Designing a minibinder against a Bacillota DUF3791 domain-containing protein

The site on this DUF3791 domain-containing protein from Bacillota posed a problem of mixed chemistry. A binder had to cover a largely nonpolar helix face and a tryptophan-bearing loop while also accommodating the charged side chains and exposed backbone around them. All structures and binding effects described here were computed, not measured.

Target sequence: MAEKINEKDKMDFTIDTLIAMVVEELSEDLGKDSKEILADFCISKTGKALYDESTKLWWNGPSYIADIYKKELAVRESGK

Starting minibinder, 80 residues: SNVSEEELEEDEKRLIAFIKLLIPKVKRLVKKNGVDSEEIVKEIIRKAKLVIELQKEHGISLKDAKYMVLMAIWMILEKQ

A model of the two together, with the target as the first chain:
């Protein structure tokens, strides 16, 4: 075995931390409570894509991910 | 404009607080995997100090500095 630390454990730590950073940035940008943002982000298409390691979205900084989510929100608003 | 030394010091404090939140999480991760955390934490602190110096010397934003620390931790964990 070439590595001692489970790959999923390392990825989960990294992705979970990244989500917290994205949520903090979105809370500042949208002027909303971070707990509310977290709940909405986690069930969003962007949030689900971030948890899907095959998308490689987590190789991007939190501002890029936040921008994708804001575009998703804009599409939702225009579909009203 | 000359962003005040107080603003730079505040960003440094926030970056240090972010690092302090991550260290216990890394310790739990490596302990779960049967890995001793002492050398890993020493490496994280060395890299975090470098990021702090870069932030102060080159005006790296707090958001970018936080992501740099997160990815440095990932790279340290990948060597295990």
């Amino acid at each position: 075995m070439a590595e001692k630390i489970n790959e999923k454990d390392k990825m989960d730590f990294t992705i979970d931390t990244l989500i917290a950073m994205v949520v903090e940035e979105l809370s500042e940008d949208l002027g909303k409570d971070s707990k509310e943002i977290l709940a909405d982000f986690c069930i969003s298409k962007t949030g689900k894509a971030l948890y899907d390691e095959s998308t490689k979205l987590w190789w991007n900084g939190p501002s890029y991910i936040a921008d994708i989510y804001k575009k998703e929100l804009a599409v939702r608003e225009s579909g009203k | 404009s000359n962003v005040s030394e107080e603003e730079l010091e505040e960003d440094e404090k926030r970056l240090i607080a972010f690092i302090k939140l991550l260290i216990p999480k890394v310790k739990r991760l490596v302990k779960k995997n049967g890995v001793d955390s002492e050398e890993i934490v020493k490496e994280i602190i060395r890299k975090a100090k470098l990021v702090i110096e870069l932030q102060k010397e080159h005006g790296i934003s707090l958001k970018d500095a936080k992501y740099m620390v997160l990815m440095a931790i990932w790279m340290i964990l990948e060597k295990q």

The binder used its first and third helices to cover target F13, T14, T17, L18 and M21, with the third also reaching target W58 and W59. Each trial was compared with the working design, meaning the best one up to that point, and replacements were carried forward only where stated.

1. E78→Q changed a glutamate near the end of binder helix 3 that formed a salt bridge with target K10 but lay close to target E3 and E7. Predicted binding was stronger, and the replacement was kept. Glutamine hydrogen-bonded to K10, and binder M71 gained contact with target W58. The neutral amide probably relieved charge repulsion while still giving the lysine a partner.

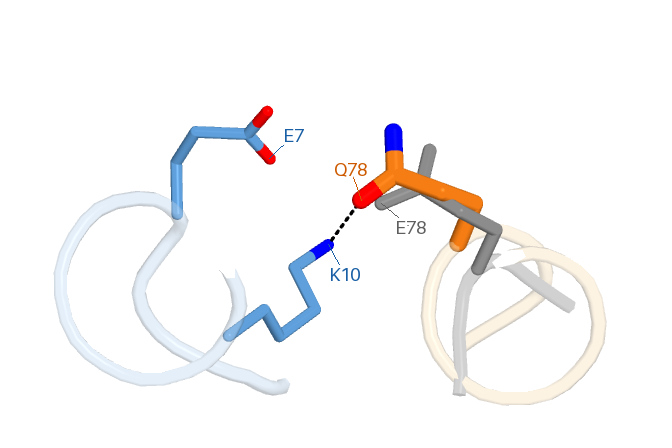
E78→Q is shown with the old side chain in gray, the new one in orange, and target E7 and K10 in blue. Here and below, any dashes link polar atoms that lie close in one sampled model; the text counts only contacts that most of the models share.

2. L77→Y replaced a helix 3 leucine that rested against target K10. The calculation strongly disfavored it. No reliable bound arrangement emerged, so there were no new contacts to interpret, though the rigid ring may have been too bulky for this spot.

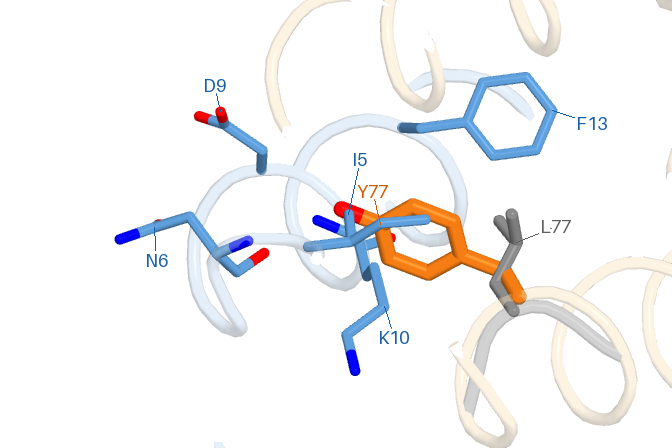
L77→Y is overlaid on the earlier design's pose, near target I5, D9, K10 and F13.

3. K63→M/W74→F altered two helix 3 residues: the lysine formed a salt bridge with target E25, and the tryptophan touched target K10, M11, T14 and W58. The modelled interface improved, and both replacements entered the working design. M63 lay against target M21 and P62, while F74 met M11, T14, W58 and W59. A better fit to these nonpolar patches was a plausible cause, but neither replacement was tested alone.

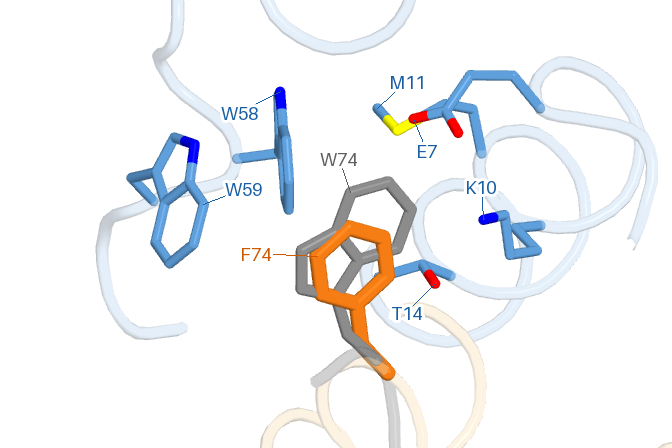
W74→F is shown among target K10, M11, T14, W58 and W59.

4. G34→N added a side chain at a binder loop position with no lasting target contact. Predicted binding was essentially unchanged. The asparagine found no steady partner on the target either.

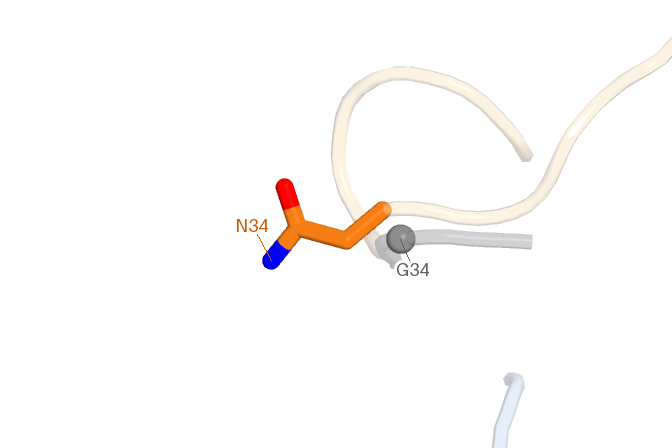
G34→N is shown with no target residue near enough to draw.

5. P24→T replaced a helix 1 proline that did not engage the target. The calculation had no clear preference. Threonine also stayed out of the interface, although binder L77 picked up target F13. Removing a proline often stabilizes a helix, but no binding benefit was predicted here.

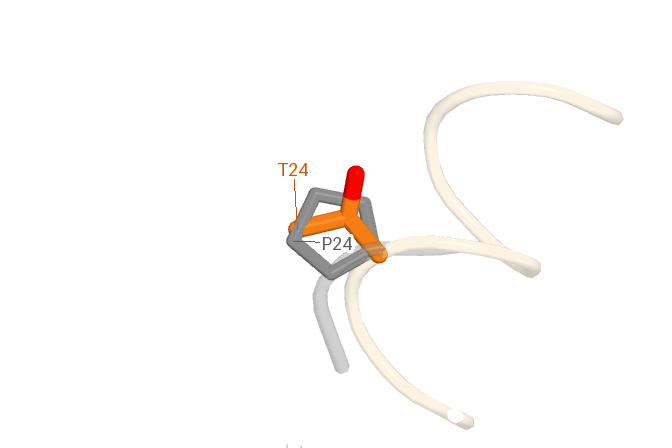
P24→T is shown without any nearby target residue.

6. Y67→H changed a helix 3 tyrosine that contacted target L18, N60, G61 and P62 and hydrogen-bonded to the backbone of W58 and N60. The replacement was predicted to impair binding. Histidine retained G61, P62 and the N60 hydrogen bond but lost L18 and W58, and binder L29 lost target I5. The shorter side chain apparently could not span the target's helix and loop.

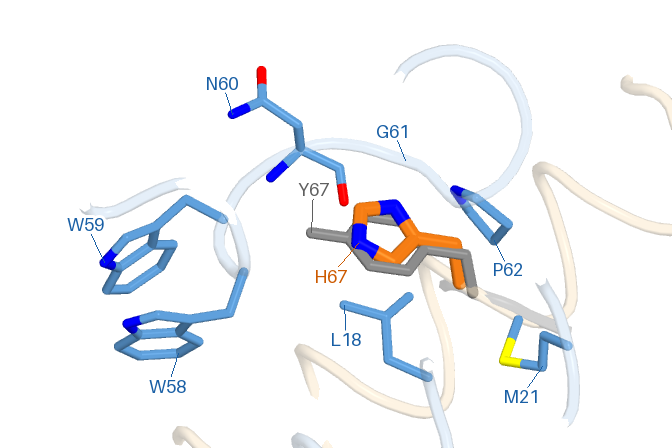
Y67→H is shown beside target L18, M21 and the stretch from W58 to P62.

7. Q78→F put an aromatic ring in place of the amide that hydrogen-bonded to target K10. The modelled interface deteriorated. Phenylalanine only grazed K10, suggesting that this position suited a polar partner. New contacts from binder L77 to target K10 and F13, and from binder Q80 to the target K4 backbone, did not compensate.

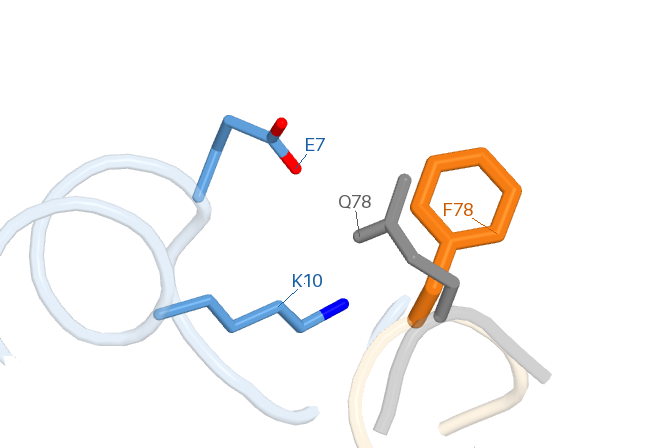
Q78→F is shown next to target E7 and K10.

8. L54→E introduced a charge on binder helix 2, where the leucine had no persistent target contact. The calculation favored it, and it was carried forward. The glutamate made no such contact either, so the interface did not explain the gain. An effect on the binder's own fold or overall charge was possible.

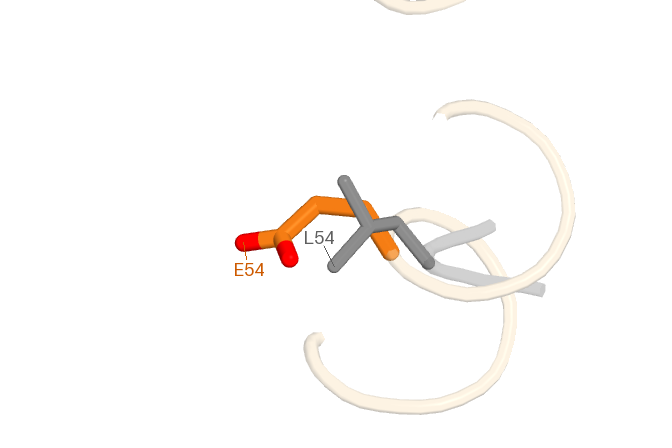
L54→E is shown with no target residue in drawing range.

9. L77→M exchanged the leucine beside target K10 for a longer, flexible side chain. Predicted binding stayed about the same. Methionine reached target I5 and F13 as well as K10, and binder F74 also met K10. Flexibility may have let it fit where tyrosine had not, but the extra contacts brought no clear advantage.

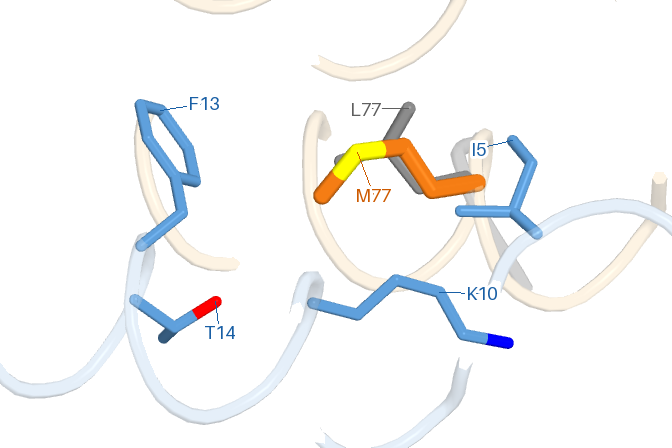
L77→M is shown among target I5, K10, F13 and T14.

10. N33→Q lengthened a helix 1 residue that touched target I5 and hydrogen-bonded to target D9 and the N6 backbone. Predicted binding was weaker. Glutamine lay against I5 and N6 without either hydrogen bond. The added methylene probably pushed the amide out of position.

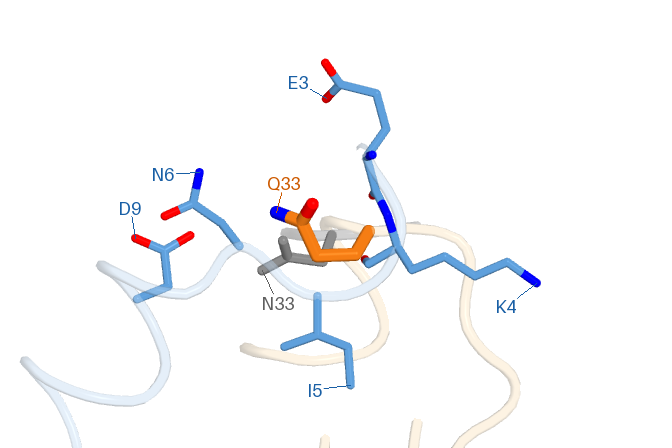
N33→Q is shown near target K4, I5, N6 and D9.

11. I40→F enlarged a helix 2 residue that had no regular contact with the target. This was disfavored by the calculation. The ring reached target I5, but binder V30 lost its own contact there. Phenylalanine may have disrupted packing that already fitted well.

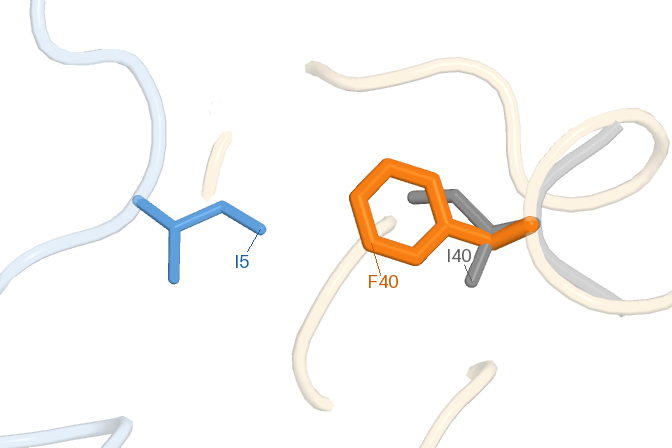
I40→F is shown beside target I5.

12. F18→Y/K66→L changed a helix 1 phenylalanine lying on target T17 and M21, and a helix 3 lysine salt-bridged to target E24. The pair was predicted to impair binding. Both new residues contacted only M21. Elsewhere, binder R14 paired with target E28, binder M63 met target E25, and binder L70 traded target F13 for M21. The lost salt bridge or the shifted packing could have been responsible, and the trial did not separate them.

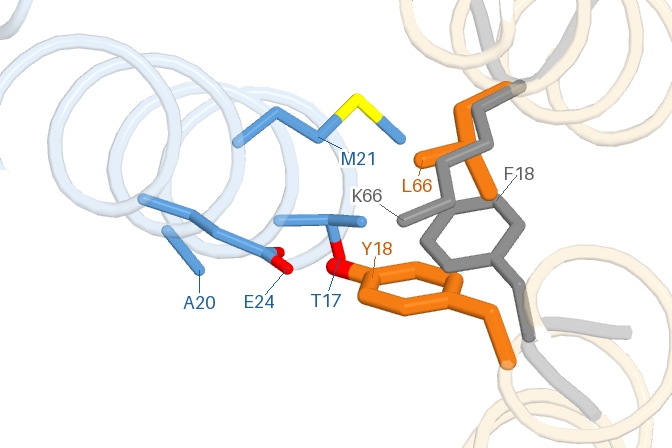
F18→Y/K66→L is shown with target T17, A20, M21 and E24.

13. K32→R replaced the helix 1 lysine that formed a salt bridge with target D9. The modelled interface was about as good as before. Arginine made the same bridge, so either positive side chain seemed adequate.

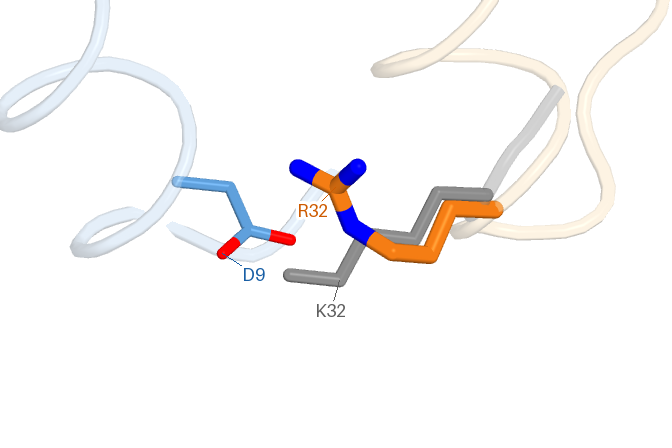
K32→R is shown next to target D9.

14. I52→V/Y67→H shortened a helix 2 residue outside the interface and replaced the tyrosine spanning target L18 and the W58 to P62 segment. Predicted binding weakened. Valine remained out of contact, histidine kept only G61 and P62 with no backbone hydrogen bonds, and binder M71 lost target W58. Histidine was the likelier cause, having been disfavored alone in trial 6.

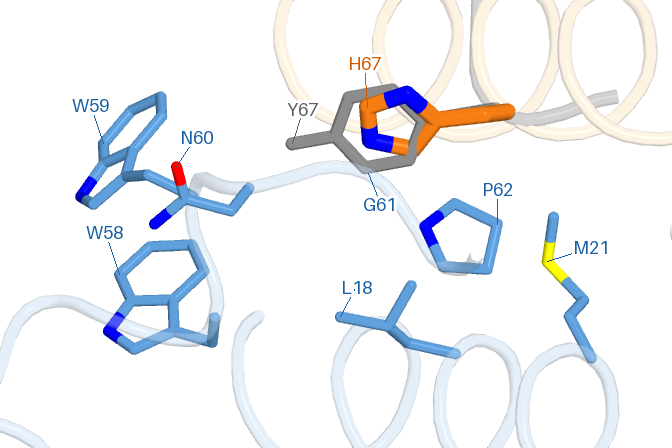
Y67→H is shown against target L18, M21 and residues W58 through P62.

15. I73→V/F74→Y altered neighbors on helix 3, the first touching target F13 and the second target M11, T14, W58 and W59. Little change in binding was predicted. Valine kept F13, while tyrosine hydrogen-bonded to target E7 and exchanged M11 for K10. Binder L70 also lost target F13, so gains and losses may have cancelled.

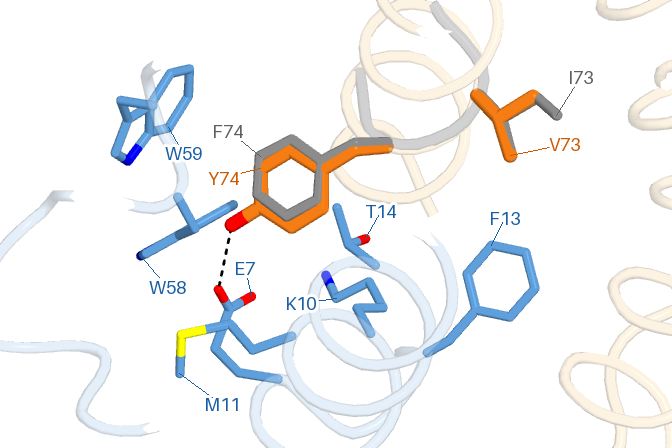
I73→V/F74→Y is shown among target E7, K10, M11, F13, W58 and W59.

16. K32→H/L70→I replaced the lysine paired with target D9 and a central helix 3 leucine seated against target F13, T14, T17 and L18. The modelled interface deteriorated sharply. Histidine, usually uncharged at neutral pH, scarcely reached D9. Isoleucine lost F13 and L18 while gaining M21, and binder F74 traded target T14 for K10. Both the missing salt bridge and isoleucine's branching near the backbone may have contributed.

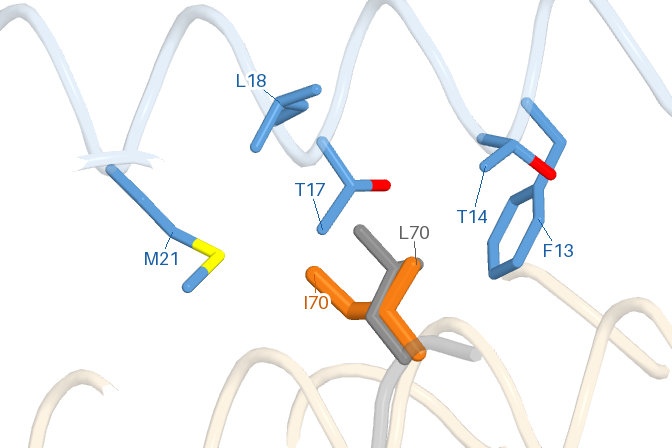
L70→I is shown with target F13, T14, T17, L18 and M21.

17. L29→Y/Q78→W replaced a helix 1 leucine touching target D9 and F13, along with the glutamine hydrogen-bonded to target K10. Predicted binding was much weaker. The complex could not be modelled with confidence, so crowding by either large ring remained only a guess.

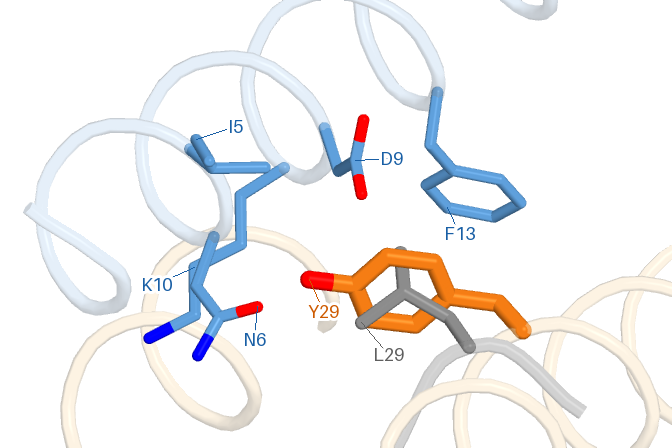
L29→Y is shown near target I5, N6, D9, K10 and F13.

The best design overall was the one from trial 8, carrying L54→E/K63→M/W74→F/E78→Q. Its interface was modelled with confidence, and its predicted binding was far stronger than that of the starting design.

Final sequence: SNVSEEELEEDEKRLIAFIKLLIPKVKRLVKKNGVDSEEIVKEIIRKAKLVIEEQKEHGISLMDAKYMVLMAIFMILQKQ

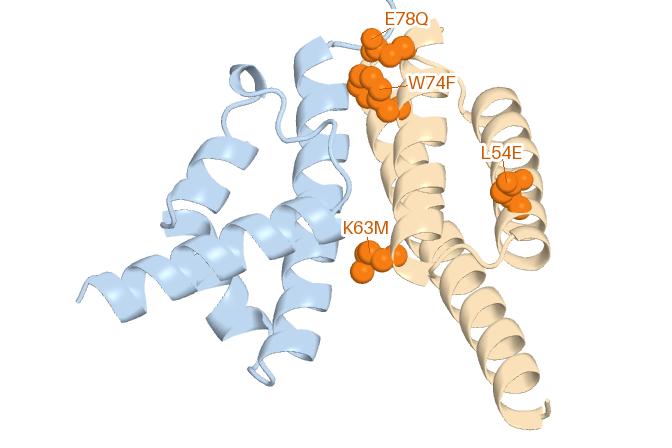
The final complex is shown with the target in pale blue, the binder in pale orange, and side chains that differ from the start as orange spheres.

For this target, the predictions favored a closely fitted nonpolar center. Binder F18, L22, V26, L29, L70 and I73 covered the target helix around F13 and T17, M71 and F74 met the target tryptophans, and M63 lay against target M21 and P62. Binder position 67 was best served by tyrosine, which combined packing with hydrogen bonds to the target loop's backbone. At the rim, the favored binder had a short amide at 33, a neutral polar side chain at 78, lysine or arginine at 32, and lysine at 66. Glutamate at 54 was also favored, for reasons the contacts did not reveal.

The predictions argued against histidine at binder position 67, a longer amide at 33, and the aromatic rings tried at 40, 77 and 78. The replacements at 18, 29, 66 and 70, and histidine at 32, also called for caution, though they were disfavored only in pairs. In general, the calculation favored preserving well-placed hydrogen bonds and avoiding like charges over simply touching more of the target.